# Minibinder interface with a Gordonia MerR family regulator

The target is a putative MerR family transcriptional regulator from Gordonia.

Target sequence: MQISELAATTGHTVATVKFYLRTGLLPPGERTSATRATYDADHVQRLRLIRALIDVGGLSLAQVQQVLEVLGGEDRSPTEVLGAAYFALAGRAPTESDGRVRKVLVELGWAPLSHDPYLARLEEVVIALDDLGVPISDDALRTYARAAMDVATVDIDRADISSNQMTNLSKGLTTMAAGTILYEPILTGLRRLAHAEITISRYGRPTPADDERAHDKMGE

Starting binder: SMLTYNLSMIATGYLFEQGGIKSPKAKRLAKELVKEVVDIVDKTEDPKEAVAKVDKAIDEKAALL

Folding the sequences together gives this model.
Amino acid sequence: MQISELAATTGHTVATVKFYLRTGLLPPGERTSATRATYDADHVQRLRLIRALIDVGGLSLAQVQQVLEVLGGEDRSPTEVLGAAYFALAGRAPTESDGRVRKVLVELGWAPLSHDPYLARLEEVVIALDDLGVPISDDALRTYARAAMDVATVDIDRADISSNQMTNLSKGLTTMAAGTILYEPILTGLRRLAHAEITISRYGRPTPADDERAHDKMGE
Amino acid sequence: SMLTYNLSMIATGYLFEQGGIKSPKAKRLAKELVKEVVDIVDKTEDPKEAVAKVDKAIDEKAALL
């Protein structure tokens, strides 16, 4: 497709698409002349990912650049690019820990890789909560882990992560971003709504006033 | 398999974090490590044992950076 169709299909301006081409956020198209190029489904997916990371994920353009820089070079395998993106998105804060989160997860039958950056991040969080005097219990960690497994099962079942999909870099990256960035507001938002729902169910209706109705009041 | 791809992703990401995303040495070691991960997963029936072996392989490969 031409650049104008690419921009329209992905909800960008042509000027924005040209800016992404100039900065390397979007790879070049297949040249058809000295002044024209064509673009494919991979370009569409990349622009949709950039828009989603900014609009839904709340990432700055600099953060999007960082994520996409790990996609660099045409000579990189999808596995290499996805691995680098996974670490960039997790952030960095390795600290010494006793492996308490790992121990809880292993007890649940999980087998986390010790070098997973999200495991290191969770170990840091647990230590920080202890230091602040608001520790999380192992029972609470188990509850969170079981809930996360249910959510992750939905994500993985929806995601197209077959071996063929791992060779499709754009789709593999979209699947990873959905599981780690784009679906995060859904999970955190639903948890907040669940807090409100439990509060309403337990305390928001302290009487059968709904059955008595305001209109049942005699002269008040 | 899904296990192979997940372990390979984390293994390569770790080497690039330690050695630099643009390091030719990290890139060569990551390619070697992916082959080791495939072999470990293919030859190890218990997924938990495979993870332990991959953890060790990552440490050994990273030491060569």

All structures here are computed, so every binding effect is a prediction rather than a measurement.

## The faces of binder helices 1 and 3

Round 1 makes M9F, G13M and F16Y in helix 1. Binder M9 rests on target L82 and Y86, G13 grazes target G83, A84 and F87, and F16 meets target E80. This variant is predicted to bind far more loosely, and the starting binder remains the template. No reliable bound arrangement emerges. All three side chains grow, so crowding is plausible.

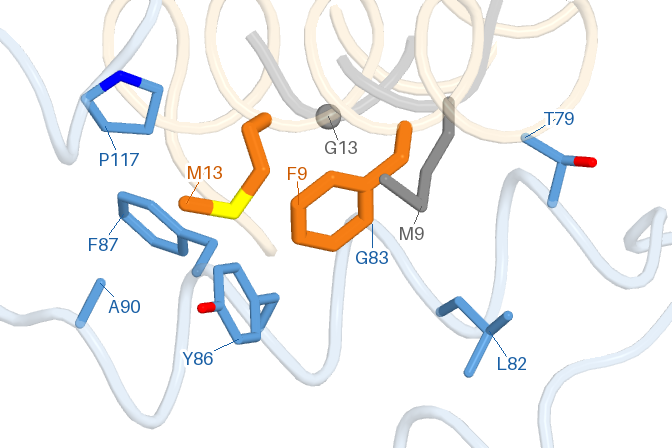
M9F and G13M near target L82, G83, Y86 and F87, with old side chains gray, new ones orange and target residues blue. In every panel, a dashed line is a polar contact in that particular model; the text goes by what most predictions agree on, which may be fewer bonds.

Round 2 combines Y5F and F16L in helix 1 with K48F in helix 3. The old residues touch target M166, E80 and A111, respectively. For this variant, the modelled interface binds better, and it becomes the template. F5 lies against target T79 and L82, L16 keeps target E80, and F48 spans target G109, W110 and A111. Broader nonpolar packing may help, though no single change can be credited.

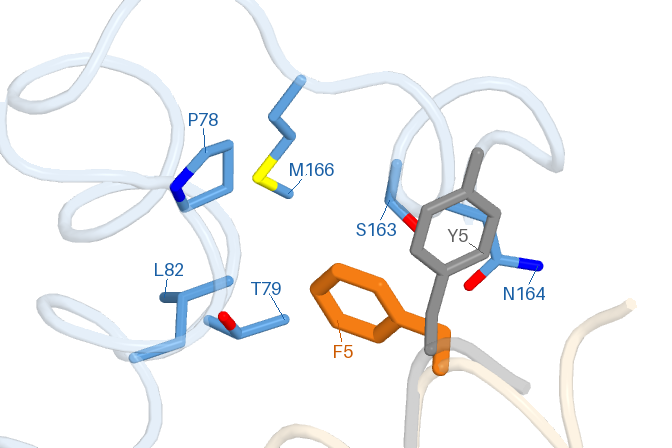
Y5F near target T79, L82 and M166.

Round 3 tries I58L in helix 3, where isoleucine touches target L113 and H115. With I58L, the predicted hold loosens, and the change is dropped. Leucine reaches only H115, suggesting that isoleucine's branching fits this target loop better.

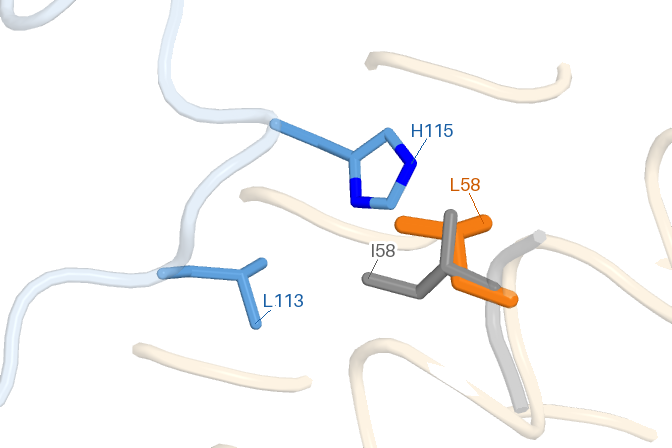
I58L beside target L113 and H115.

## Along helix 1 and its flanking loops

Round 4 makes E17A in helix 1, where glutamate leans on target F87. The binder is predicted to bind more tightly, and A17 joins the template. Alanine touches target F87 and P94, while binder Y14 gains target P94 and T95 and binder Q18 gains P94. Removing a long, charged side chain probably lets this target loop settle closer.

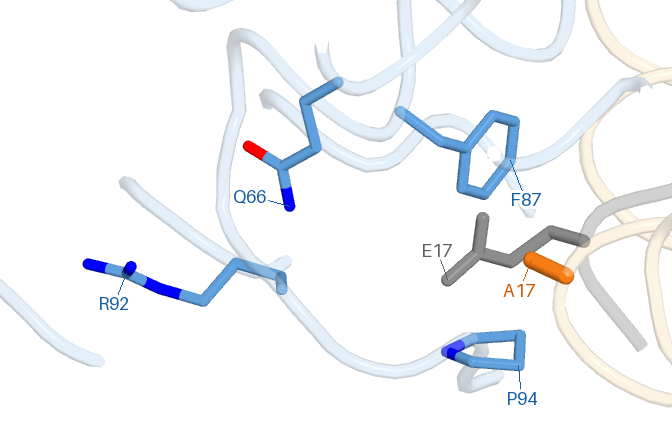
E17A near target F87, R92 and P94.

Round 5 tests N6H at a helix 1 position with no lasting target contact. For the N6H variant, the computed interface binds worse, so the template keeps asparagine. Histidine finds no steady partner either, and the contacts do not explain the loss.

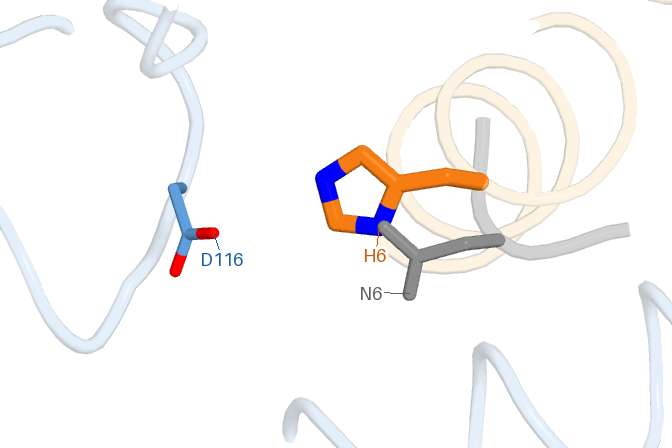
N6H near target D116.

Round 6 joins A17E and Q18Y in helix 1 with V51I in helix 3. Binder A17 touches target F87 and P94, Q18 shares P94, and V51 meets target A111 and L113. With these changes, the modelled hold loosens, and none is kept. I51 retains both partners, but E17 and Y18 lose P94, and binder Y14 loses target T95. This largely undoes the packing gained in round 4, a likely cause.

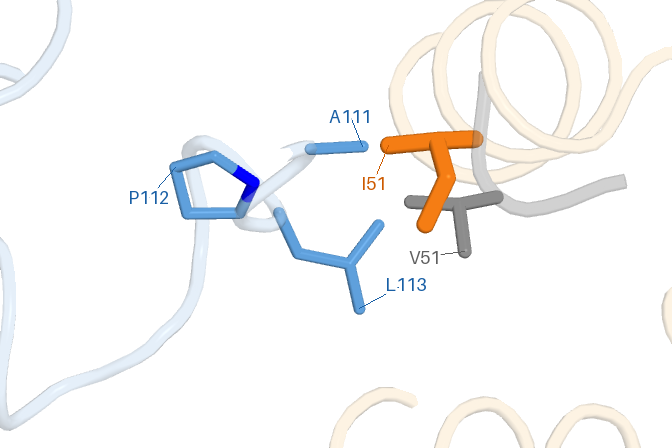
V51I beside target A111, P112 and L113.

Round 7 makes S1K at the N terminus, T12H in helix 1 and I21F in the following loop. S1 has no regular partner, and T12 touches target T79 and E80. I21 sits against target V70 and A84, with a backbone hydrogen bond to target R76. The variant is expected to bind much more loosely and is discarded. K1 stays free, H12 loses T79, F21 keeps its packing without the hydrogen bond, and binder L16 leaves E80. The larger rings may displace this stretch, but their effects are not separated.

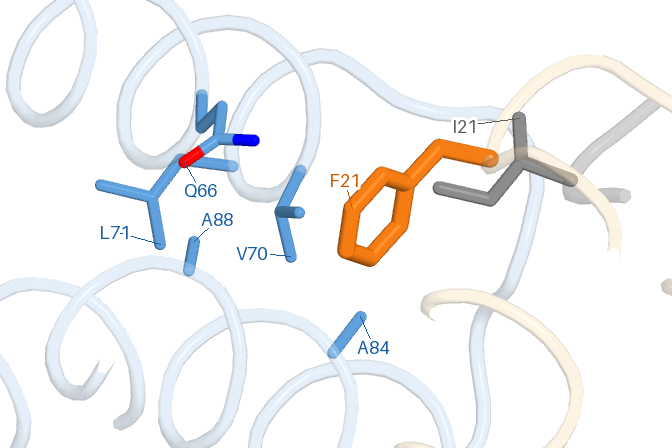
I21F near target V70 and A84.

Round 8 tries Y14R in helix 1, where tyrosine lies among target F87, P94, T95 and H115. For Y14R, the predicted interface binds far worse, and tyrosine stays. The binder can no longer be placed with confidence. A flexible, charged arginine probably cannot replace an aromatic ring among these mostly ring-shaped neighbours.

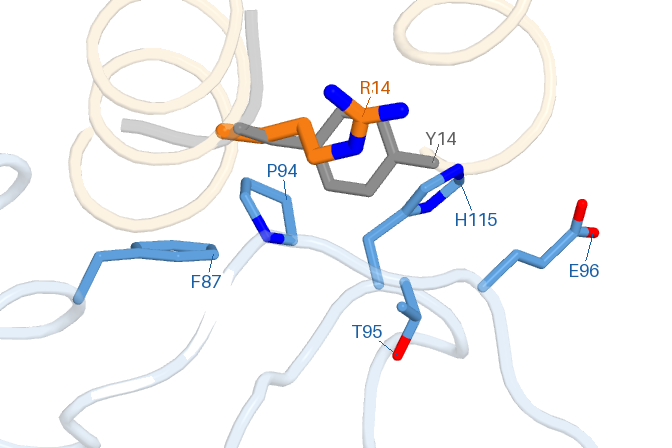
Y14R among target F87, P94, T95 and H115.

## Contacts around target T79–F87 and A111–H115

Round 9 makes one change per helix: F5Y, K27M and V51M. F5 touches target T79 and L82, K27 target E80, and V51 target A111 and L113. With this trio, the computed hold loosens sharply, leaving the template as it is. There is no dependable complex to inspect. Losing the positive charge near E80 or lengthening residue 51 could contribute, while tyrosine at position 5 is tolerated in the starting binder.

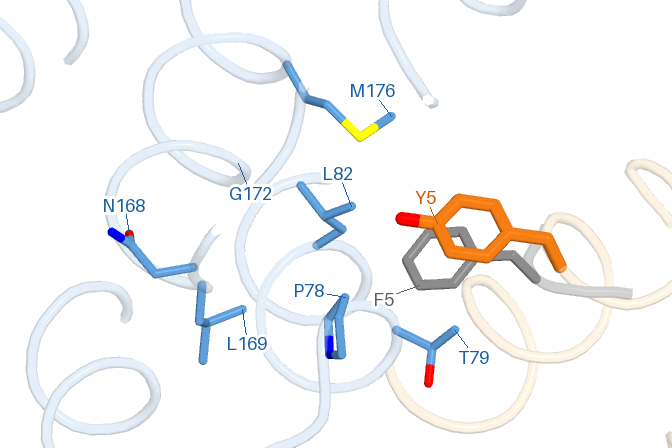
F5Y near target T79, L82 and N168.

Round 10 tests D59W in helix 3. The aspartate hydrogen-bonds to target H115 but sits near the like charge of target E96. This binder is predicted to bind far more loosely, so D59 remains. Tryptophan only brushes those two residues, and binder Y14 loses target T95. The lost bond and added bulk seem to outweigh any relief from repulsion.

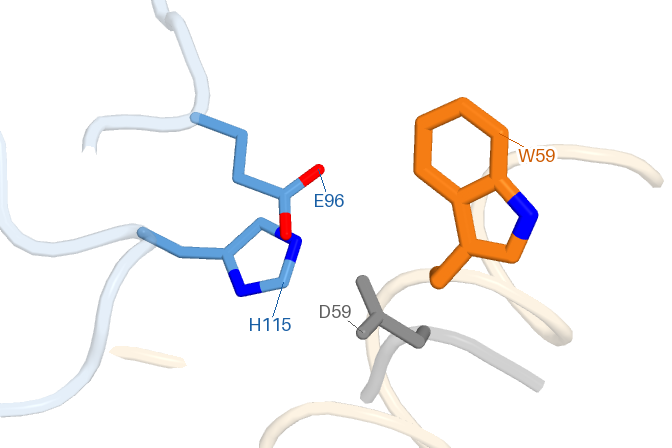
D59W beside target E96 and H115.

Round 11 makes F5H in helix 1, replacing the ring that rests on target T79 and L82. For F5H, the modelled interface binds about the same, and the template keeps phenylalanine. Histidine makes no persistent contact, suggesting that this packing contributes little.

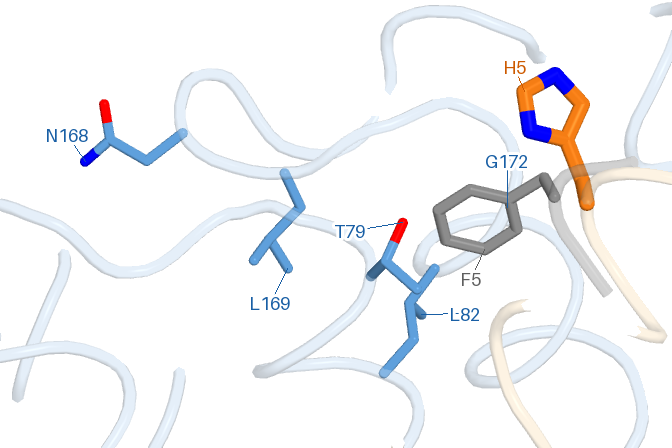
F5H near target T79, L82 and N168.

Round 12 tries V54K in helix 3, where valine touches target L113. With V54K, the predicted hold loosens greatly, and the change is rejected. No convincing bound position is found. Lysine probably brings too much length and an unpaired charge to a nonpolar contact.

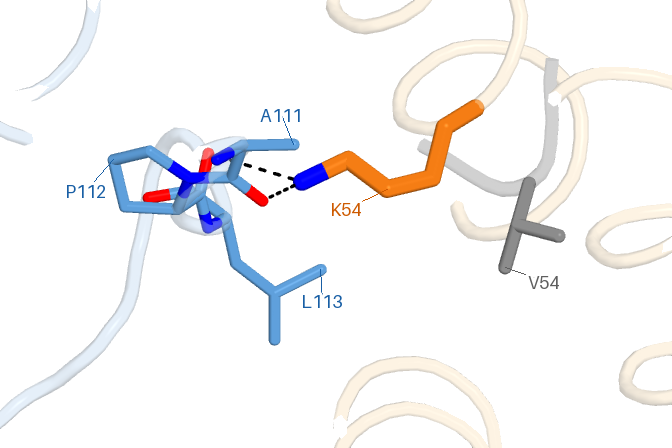
V54K beside target A111, P112 and L113.

Round 13 takes G13M alone, where helix 1 skims target G83, A84 and F87. The binder is expected to bind far more loosely, and glycine stays. As in round 1, the bound arrangement is uncertain. The helices likely pass too closely to admit methionine, and this change alone could account for that earlier result.

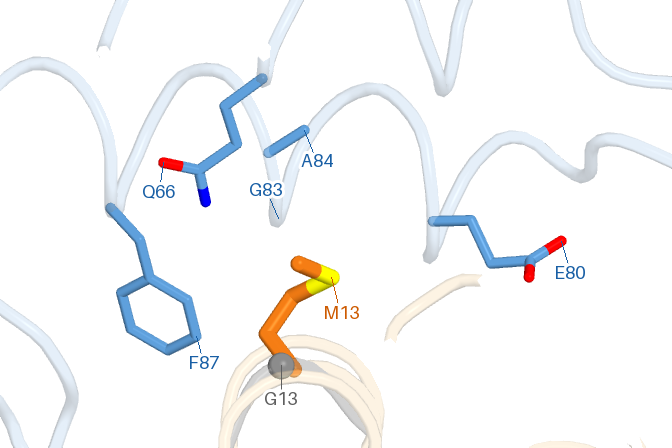
G13M facing target G83, A84 and F87.

## The target loops at R76 and S114

Round 14 combines N6H in helix 1, I21H in the loop and K27R in helix 2. N6 lacks a steady partner, I21 touches target V70 and A84 and bonds through its backbone to target R76, and K27 lies against target E80. For this variant, the computed interface binds better, and all three changes enter the template.

R27 forms a salt bridge with E80, hydrogen-bonds to the backbone of target D75, and lies against R76 despite their like charges. H21 keeps V70 and the backbone bond, while H6 just reaches target Y86 and D116. Binder F5, A17 and D55 lose packing against target T79, F87 and H115, respectively. Arginine's polar contacts are the likeliest benefit, since N6H alone is unfavourable, but K27R is not tested separately.

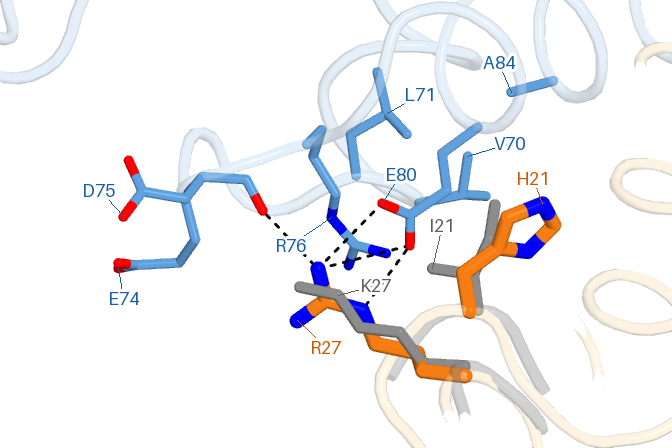
K27R and I21H near target V70, D75, R76 and E80.

Round 15 makes T12A in helix 1, H21I in the loop and F48K in helix 3. T12 touches target T79 and E80, H21 target V70 and R76, and F48 target W110 and A111. With these changes, the predicted hold loosens, and the template stands. A12 scarcely reaches its partners, and K48 trades W110 for a hydrogen bond to the backbone of target G109. I21 adds target Q66, binder S8 and A17 pick up target T79 and F87, and binder K22 forms a salt bridge with target E69. Lost packing at positions 12 and 48 may outweigh these gains.

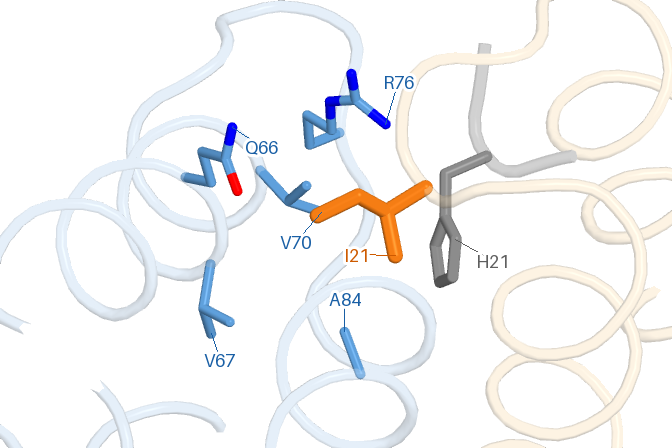
H21I near target Q66, V70 and R76.

Round 16 tests D55W in helix 3. The aspartate nestles against target L113 and S114 and hydrogen-bonds to the S114 backbone, the S114 side chain and target H115. This variant is predicted to bind much more loosely, so D55 is retained. No trustworthy complex results, probably because bulky tryptophan cannot reproduce the carboxylate's hydrogen bonds.

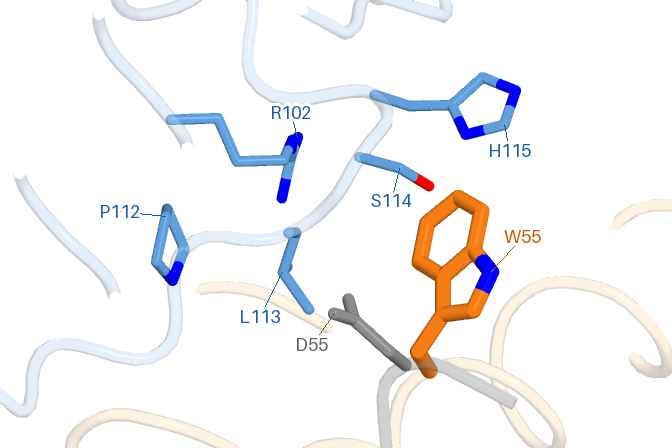
D55W beside target L113, S114 and H115.

## The whole interface

The best design is the round 14 template, carrying Y5F, N6H, F16L, E17A, I21H, K27R and K48F. It is predicted to bind far better than the starting binder, with a confidently modelled interface.

Final binder: SMLTFHLSMIATGYLLAQGGHKSPKARRLAKELVKEVVDIVDKTEDPFEAVAKVDKAIDEKAALL

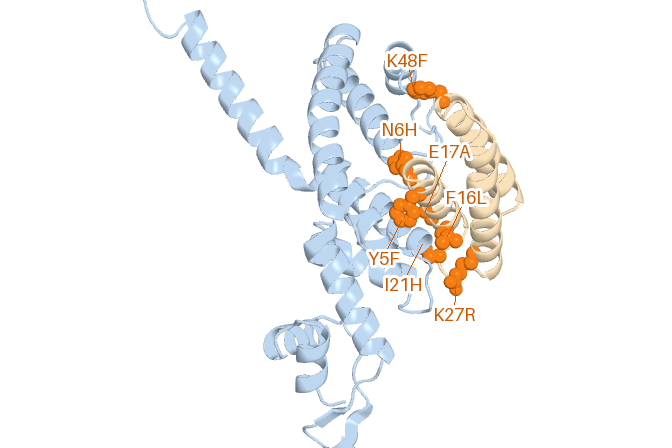
The final complex, with the target pale blue, the binder pale orange and side chains that differ from the start as orange spheres.

On binder helix 1, the predictions favor glycine at 13, an aromatic ring at 14 and a small residue at 17, facing the target surface around F87 and P94. Nonpolar M9 and I10 cover target Y86, though neither is varied alone.

On helix 3, they favor aspartates at 55 and 59 for hydrogen bonds to the target's S114–H115 stretch, with branched, nonpolar V51, V54 and I58 alongside. Evidence from combined changes also supports phenylalanine at 48 against target W110, a backbone bond from position 21 to target R76, and T12, L16 and R27 around target E80. Position 5 appears more forgiving.

The predictions argue against bulk at binder position 13, long positive side chains at 14 or 54, and tryptophan in place of either hydrogen-bonding aspartate.